# Interface edits in a nanobody designed against alkylmercury lyase

The target was alkylmercury lyase.

Target sequence: MEITIQSFDGCPNRDLLEQRLAQALNSCGGDVTIAHHSVETPEDAARVGFRGSPTVLIDGVDPFAEGHAFVGLACRVYRTADGPSGSPSVAQLRAAIKDATTGQGEGSAL

Starting nanobody sequence: QVQLQESGGGLVQAGGSLRLSCAASGRTFSTLDMGWFRQAPGKEREFVAAISSSGGSTYDADSVKGRFAISRDNAKNTVYLQMNSLKPEDTAVYYCAAAEDPLTTFSSRLFDYWGQGTQVTVSS

The predicted pose of the binder on its target:
């Protein structure tokens, strides 16, 4: 499983995502590779489809993508059970990781 | 066509620093995404760092974040890997690689051109 954390410098919620992700992975028994992607220019944000900072990709897929197509260098807001947040909740991250792990054994041909 | 040649490898004590260089021959260097991979004996090749063609986007493996920094100089057709706070587990052959298409993942299969590698050995 490959996890990418996309962010820009100065985003206050990068550390929050990293903390919640570490907690979510603590209950996961699988092998995980983590990489950090720094997106610093509007041109590169457009090229990679950056949906705001921070973004988590699991095997290249954003599990929290909504139907809108906004792309840019902006802070991202997530809907959680406890209201709006700058990062997915631990529960949301655990669910996304579990879904990616379960789907990897079925029909995932990469 | 691009040819890649790494240099700057060697023996260094733990806690030390090295700077790797990768010289590219070819007129298209400024359009390539560049990366570094490493392979220790008996292990699979692993991603280390990458940089977009413009230099406006960088990628770092979690294992090297805060210790290694990738950079590029398009005027010299060269990509660099600054390695600080080296540990014995950083011991590996380091490979420079280039991709014609913009990177979407860290898979080695997305890289079209490879150097021959330079050995880095970190003693305790």
């Amino acid at each position: 499983m490959e996890i990418t954390i996309q962010s820009f410098d100065g985003c206050p919620n990068r550390d929050l995502l990293e903390q919640r992700l570490a907690q979510a992975l603590n209950s996961c028994g699988g092998d995980v590779t983590i990489a950090h992607h720094s997106v610093e220019t509007p041109e590169d944000a457009a090229r990679v489809g950056f949906r705001g900072s921070p973004t988590v990709l699991i095997d290249g897929v954003d599990p929290f993508a909504e139907g809108h197509a906004f792309v840019g260098l902006a802070c991202r807001v997530y809907r959680t059970a406890d209201g709006p947040s700058g990062s997915p909740s631990v529960a949301q991250l655990r669910a996304a990781i579990k879904d990616a792990t379960t789907g990897q054994g079925e029909g995932s041909a990469l | 066509q691009v040819q890649l040649q790494e240099s700057g490898g060697g023996l260094v004590q733990a806690g030390g620093s090295l700077r790797l260089s990768c010289a590219a021959s070819g007129r298209t260097f400024s359009t390539l995404d560049m990366g570094w991979f490493r392979q220790a004996p008996g292990k699979e090749r692993e991603f280390v760092a990458a940089i977009s063609s413009s230099g406006g986007s960088t990628y770092d493996a979690d294992s090297v974040k805060g210790r290694f920094a990738i950079s590029r100089d398009n005027a010299k057709n060269t990509v660099y890997l600054q390695m600080n706070s080296l540990k014995p587990e950083d011991t590996a052959v380091y490979y420079c690689a280039a991709a014609e298409d913009p990177l979407t993942t860290f898979s080695s299969r997305l890289f079209d051109y490879w150097g021959q590698g330079t050995q880095v050995t970190v003693s305790s």

All structures and effects on binding were computed predictions, untested by experiment.

## 1. Y59->E

The first mutant carried Y59->E in the binder's CDR2, where tyrosine lay against target H37 and hydrogen-bonded to it. It ranked far below the starting sequence, which remained the working design. No reliable binding arrangement emerged, perhaps because a charged carboxylate was poorly suited to covering the histidine ring.

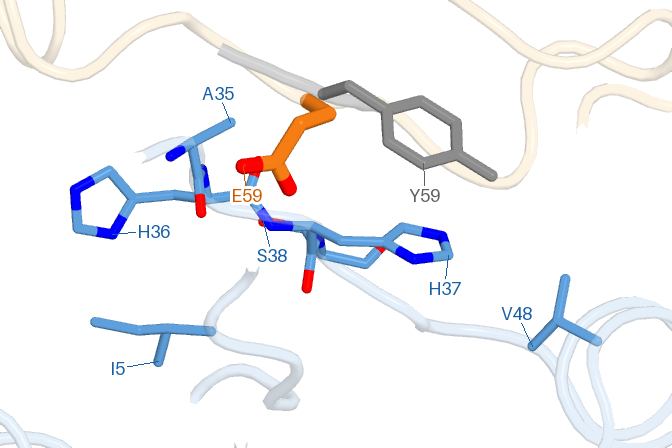
Y59->E overlaid on the earlier pose near target H37 and V48, with the old side chain gray, the new one orange and target residues blue. Here and below, any dashes link polar atoms that lie close in one sampled model; some don't hold up in repeat predictions, and the text doesn't count them.

## 2. S52->K and F106->Y

S52->K replaced a CDR2 serine hydrogen-bonded to target D44, while F106->Y added a hydroxyl to a CDR3 ring resting on target A35. The pair ranked far worse than the working design and could not be placed with confidence. Although lysine complemented aspartate in charge, its length may have been unsuitable; the added hydroxyl could also have been responsible.

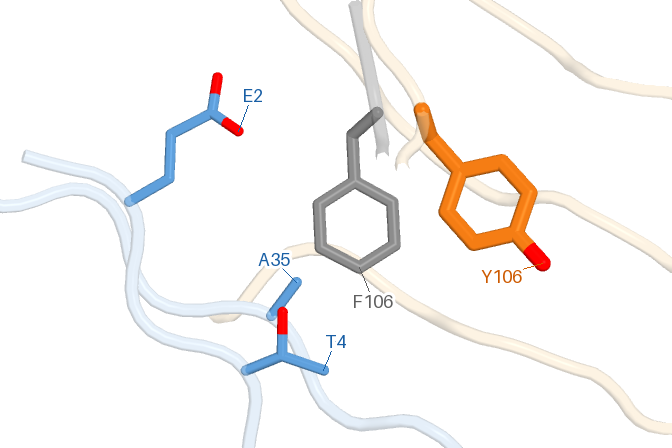
F106->Y overlaid on the earlier pose near target E2, T4 and A35.

## 3. S52->E and T58->S

S52->E altered the same partner of target D44, and T58->S removed a methyl group from a residue whose backbone paired with that of target S38. This mutant ranked much lower, and its contacts were uncertain. Repulsion between glutamate and target D44 was a plausible cause, though the edits were not separated.

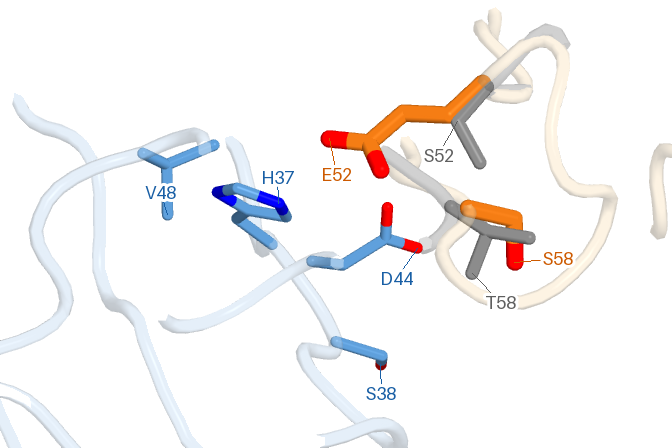
S52->E and T58->S overlaid on the earlier pose near target S38 and D44.

## 4. G56->H and T104->I

G56->H added a side chain where CDR2 made a backbone hydrogen bond with target E40, and T104->I changed a CDR3 residue lacking any steady contact. The mutant ranked higher and became the working design. H56 lay against target T41 in place of the backbone bond, while I104 met target V48. Added packing probably helped, but neither edit could be credited alone.

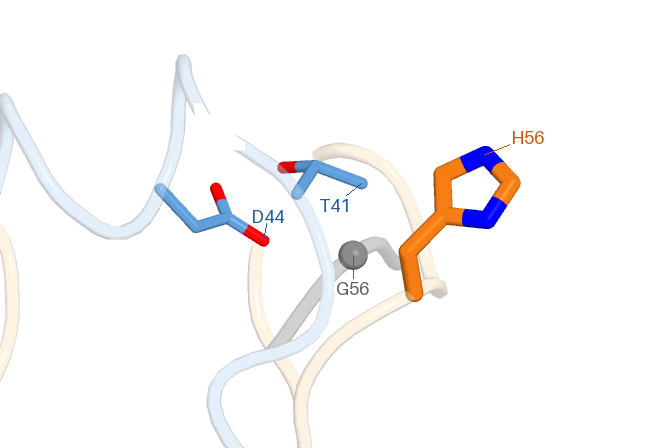
G56->H beside target T41 and D44.

## 5. T105->G

T105->G removed a CDR3 side chain that only grazed target E2, T4 and G60. The design ranked better, and the edit was kept. Glycine retained a faint contact with target T4, against which binder Y59 now settled. Less bulk or greater backbone freedom may have let neighboring residues fit the target strand more closely.

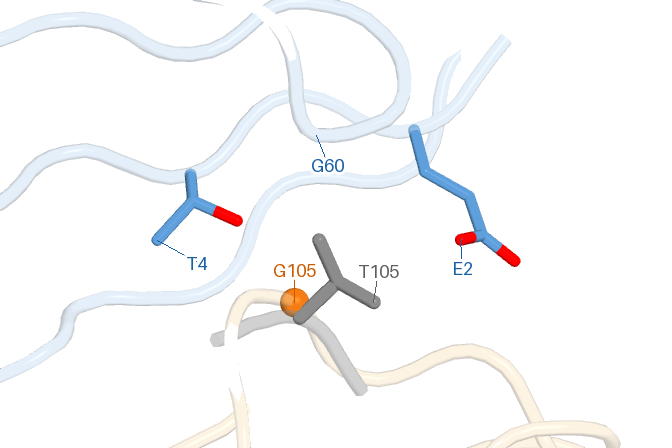
T105->G beside target E2, T4 and G60.

## 6. S52->N

S52->N exchanged the hydroxyl bonded to target D44 for a larger amide. The result ranked far lower. Asparagine still bonded to target D44, and binder S57 gained a hydrogen bond to target H37 but lost one to the target E40 backbone. Binder D33 also lost its salt bridge with target R47, and binder H56 left target T41. Even modest extra bulk apparently disturbed the surrounding interface.

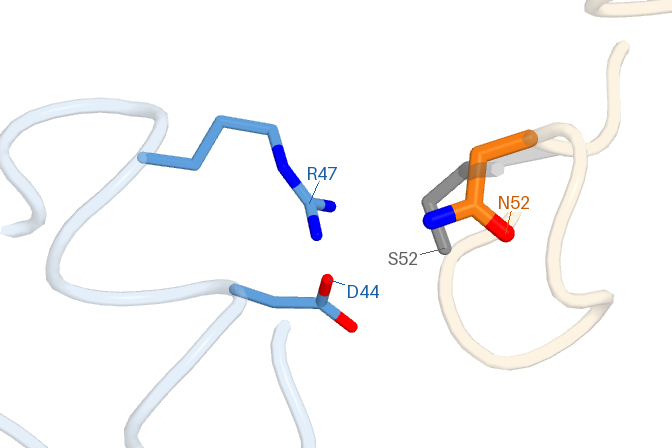
S52->N beside target D44 and R47.

## 7. S53->W

S53->W placed a large aromatic group at a CDR2 position that only brushed target R47. This mutant ranked worse. Tryptophan lay against the arginine, but hydrogen bonds from binder S52 to target D44 and from binder S57 to the target E40 backbone disappeared. The new packing seemed insufficient to offset those losses.

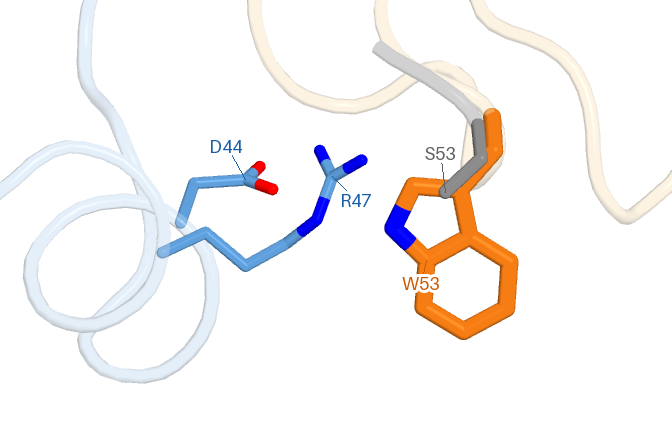
S53->W beside target D44 and R47.

## 8. T58->P and D112->S

T58->P changed the residue paired through its backbone with target S38, while D112->S removed a CDR3 charge with no stable target partner. Together they ranked higher and were carried forward. Proline kept the backbone bond and added packing against target S38; S112 still had no steady contact, and binder K65 lost its hydrogen bond to target H36. Proline may have stiffened the backbone in a suitable shape, although its contribution was not isolated.

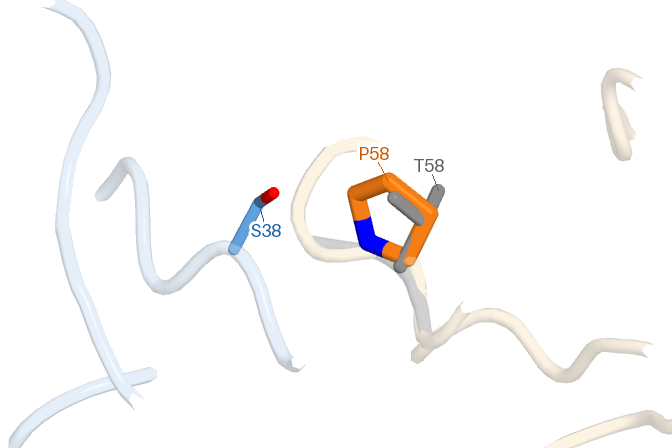
T58->P beside target S38.

## 9. D33->W and F106->N

D33->W removed the CDR1 salt bridge to target R47, and F106->N replaced a ring that by now covered target E2, I3, T4, T33 and A35. The combination ranked far worse and yielded no dependable complex. Losing the charge pair, the broad aromatic contact or both could have accounted for this.

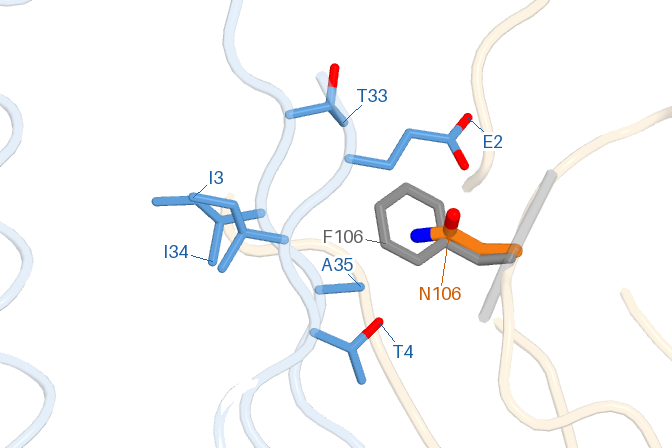
F106->N overlaid on the earlier pose near target E2, I3, T4, T33 and A35.

## 10. I104->R and S107->T

I104->R introduced a charge at the contact with target V48, and S107->T enlarged a CDR3 residue joined to target E2 by a backbone hydrogen bond. The mutant ranked much lower. Both contacts survived, and arginine added a hydrogen bond to the target R47 backbone, so the contacts did not explain the decline. A positive charge near target V48 and R47 may have been costly.

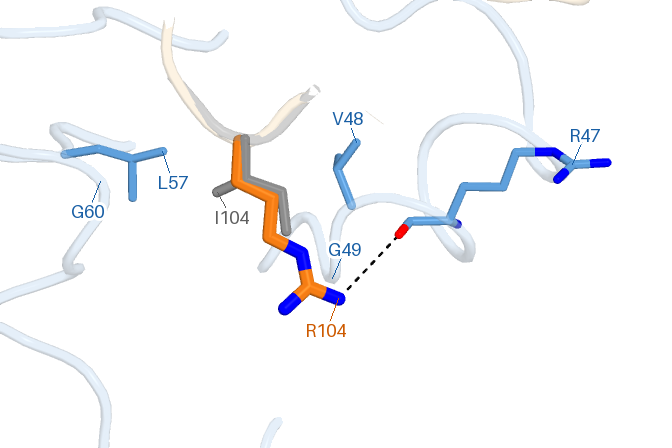
I104->R beside target R47, V48 and L57.

## 11. S52->R and Y59->N

S52->R lengthened the partner of target D44, while Y59->N shortened the side chain touching target T4 and H37. This pair ranked far below the working design, with no trustworthy placement on the target. Crowding at binder position 52 would have matched the earlier substitutions there, but reduced packing at position 59 may also have mattered.

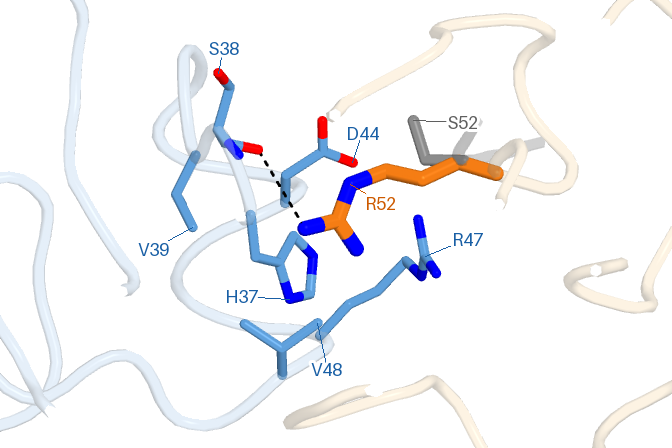
S52->R beside target H37, D44, R47 and V48.

## 12. Y59->I

Y59->I substituted a branched hydrocarbon for the tyrosine that contacted target T4 and H37 and hydrogen-bonded to the latter. It ranked better and entered the working design. Isoleucine retained only the packing against target H37, while binder S53 gained a hydrogen bond to target R47. Nonpolar contact therefore seemed more important here than the tyrosine hydroxyl, consistent with the poor showing of mutants containing glutamate or asparagine at this position.

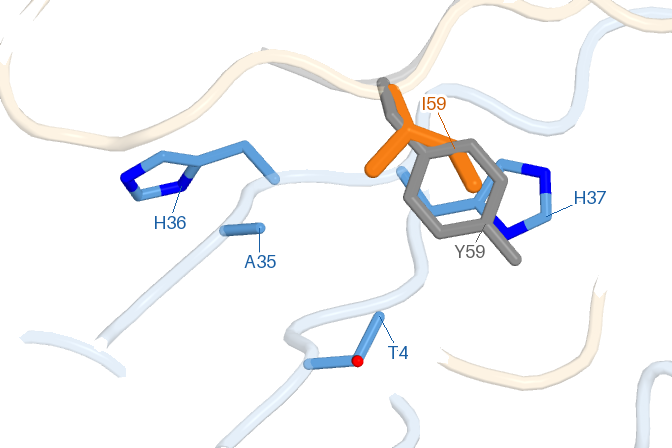
Y59->I beside target T4, A35 and H37.

## 13. I104->Y

I104->Y replaced the aliphatic contact with target V48 by a phenolic ring. The mutant ranked far worse. Tyrosine still reached the valine, but binder S53 lost its bond to target R47. That loss alone hardly explained so large a drop; as with arginine, a longer, more polar side chain may have fitted poorly.

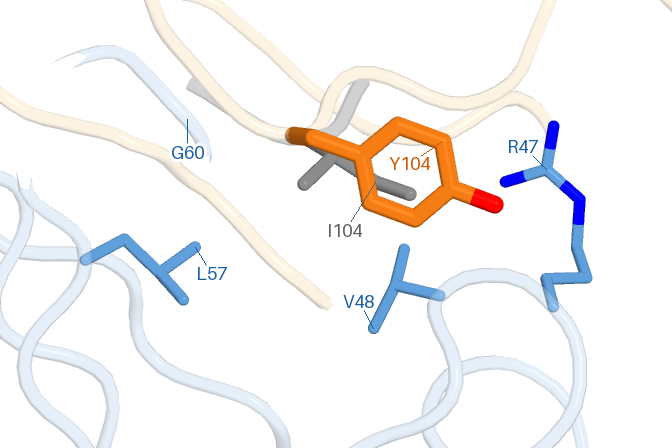
I104->Y beside target R47, V48 and L57.

## 14. S57->A

S57->A deleted the hydroxyl of a CDR2 serine that hydrogen-bonded to target D44 and the backbone of target S38 and E40. The design ranked lower. Alanine still touched target D44 but made none of those bonds. Binder S52 and S54 also lost their bonds to target D44, as did binder S53 to target R47, suggesting that the hydroxyl had organized a wider polar network.

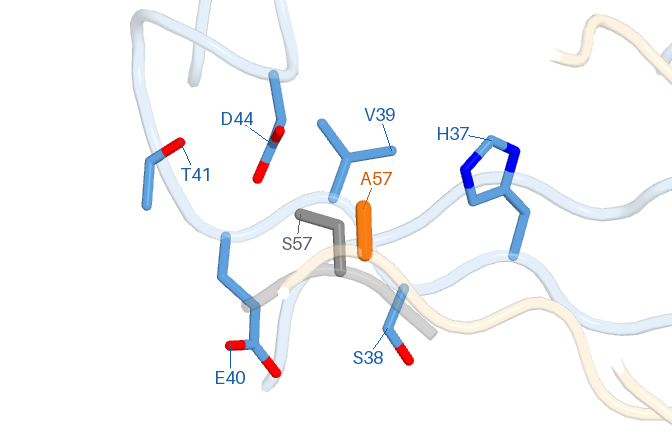
S57->A beside target S38, E40 and D44.

## 15. S53->K and P102->V

S53->K and P102->V changed two partners of target R47, a hydrogen-bonding serine and a CDR3 proline resting against it. The mutant ranked much worse, and its position on the target was unresolved. Lysine may have repelled the arginine, or losing proline may have loosened CDR3.

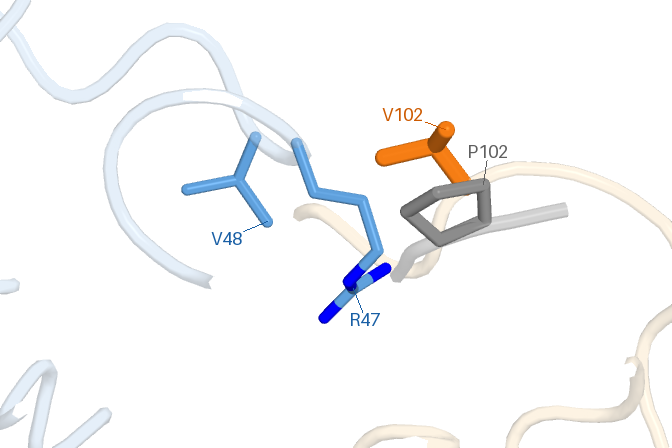
P102->V overlaid on the earlier pose near target R47 and V48.

## 16. H56->K

H56->K replaced the ring lying against target T41 with a flexible, positively charged chain. The mutant ranked about level with the working design and was not adopted. Lysine preserved that contact, although binder S53 lost its bond to target R47. The position apparently did not require a ring.

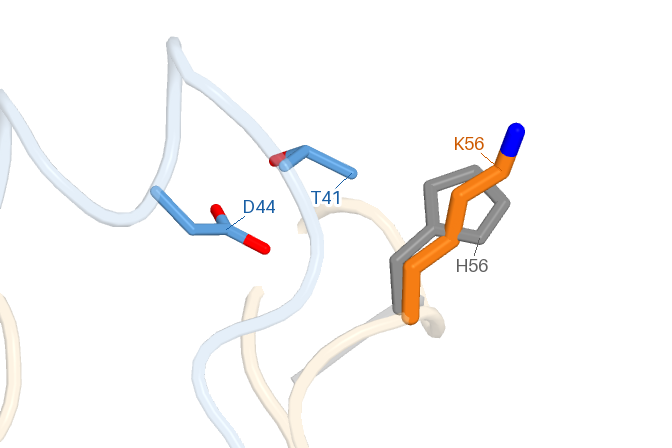
H56->K beside target T41 and D44.

## The resulting design and the target's preferences

The best design was the mutant from section 12, which combined G56->H, T58->P, Y59->I, T104->I, T105->G and D112->S. It ranked far higher than the starting nanobody, and its interface was predicted with confidence.

Final sequence: QVQLQESGGGLVQAGGSLRLSCAASGRTFSTLDMGWFRQAPGKEREFVAAISSSGHSPIDADSVKGRFAISRDNAKNTVYLQMNSLKPEDTAVYYCAAAEDPLIGFSSRLFSYWGQGTQVTVSS

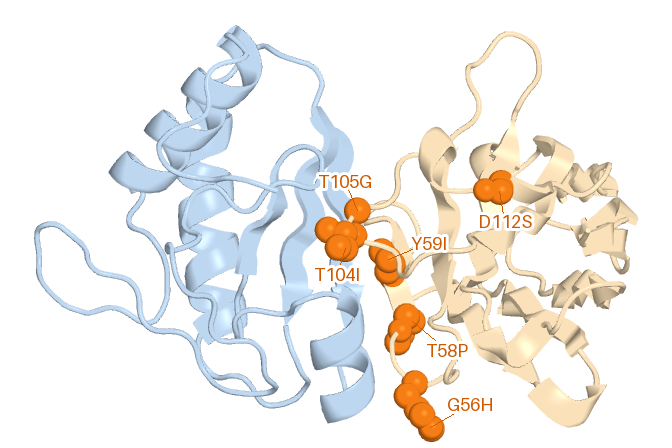
The final complex, with the target pale blue, the binder pale orange and side chains differing from the start as orange spheres.

The predictions favored a binder that paired its backbone with the target strand, through binder P58, D60 and D62 opposite target S38, H36 and I34. They also favored small hydroxyl side chains around target D44, most clearly binder S52 and S57, accompanied by S54. Target R47 was met by acidic D33, small polar S53 and the ring of P102 on the binder, although D33 and P102 were never edited alone.

Around these polar contacts, the preferred binder placed branched hydrophobic residues at positions 59 and 104 against target H37 and V48, retained F106 across the target strands, and had glycine at 105. Binder position 56 accepted histidine or lysine against target T41. The predictions disfavored enlarging binder S52 or S53, removing the S57 hydroxyl, and placing long polar side chains at 104 or an acid at 59. An added contact generally did not help when the hydrogen-bond network around target D44 was disturbed.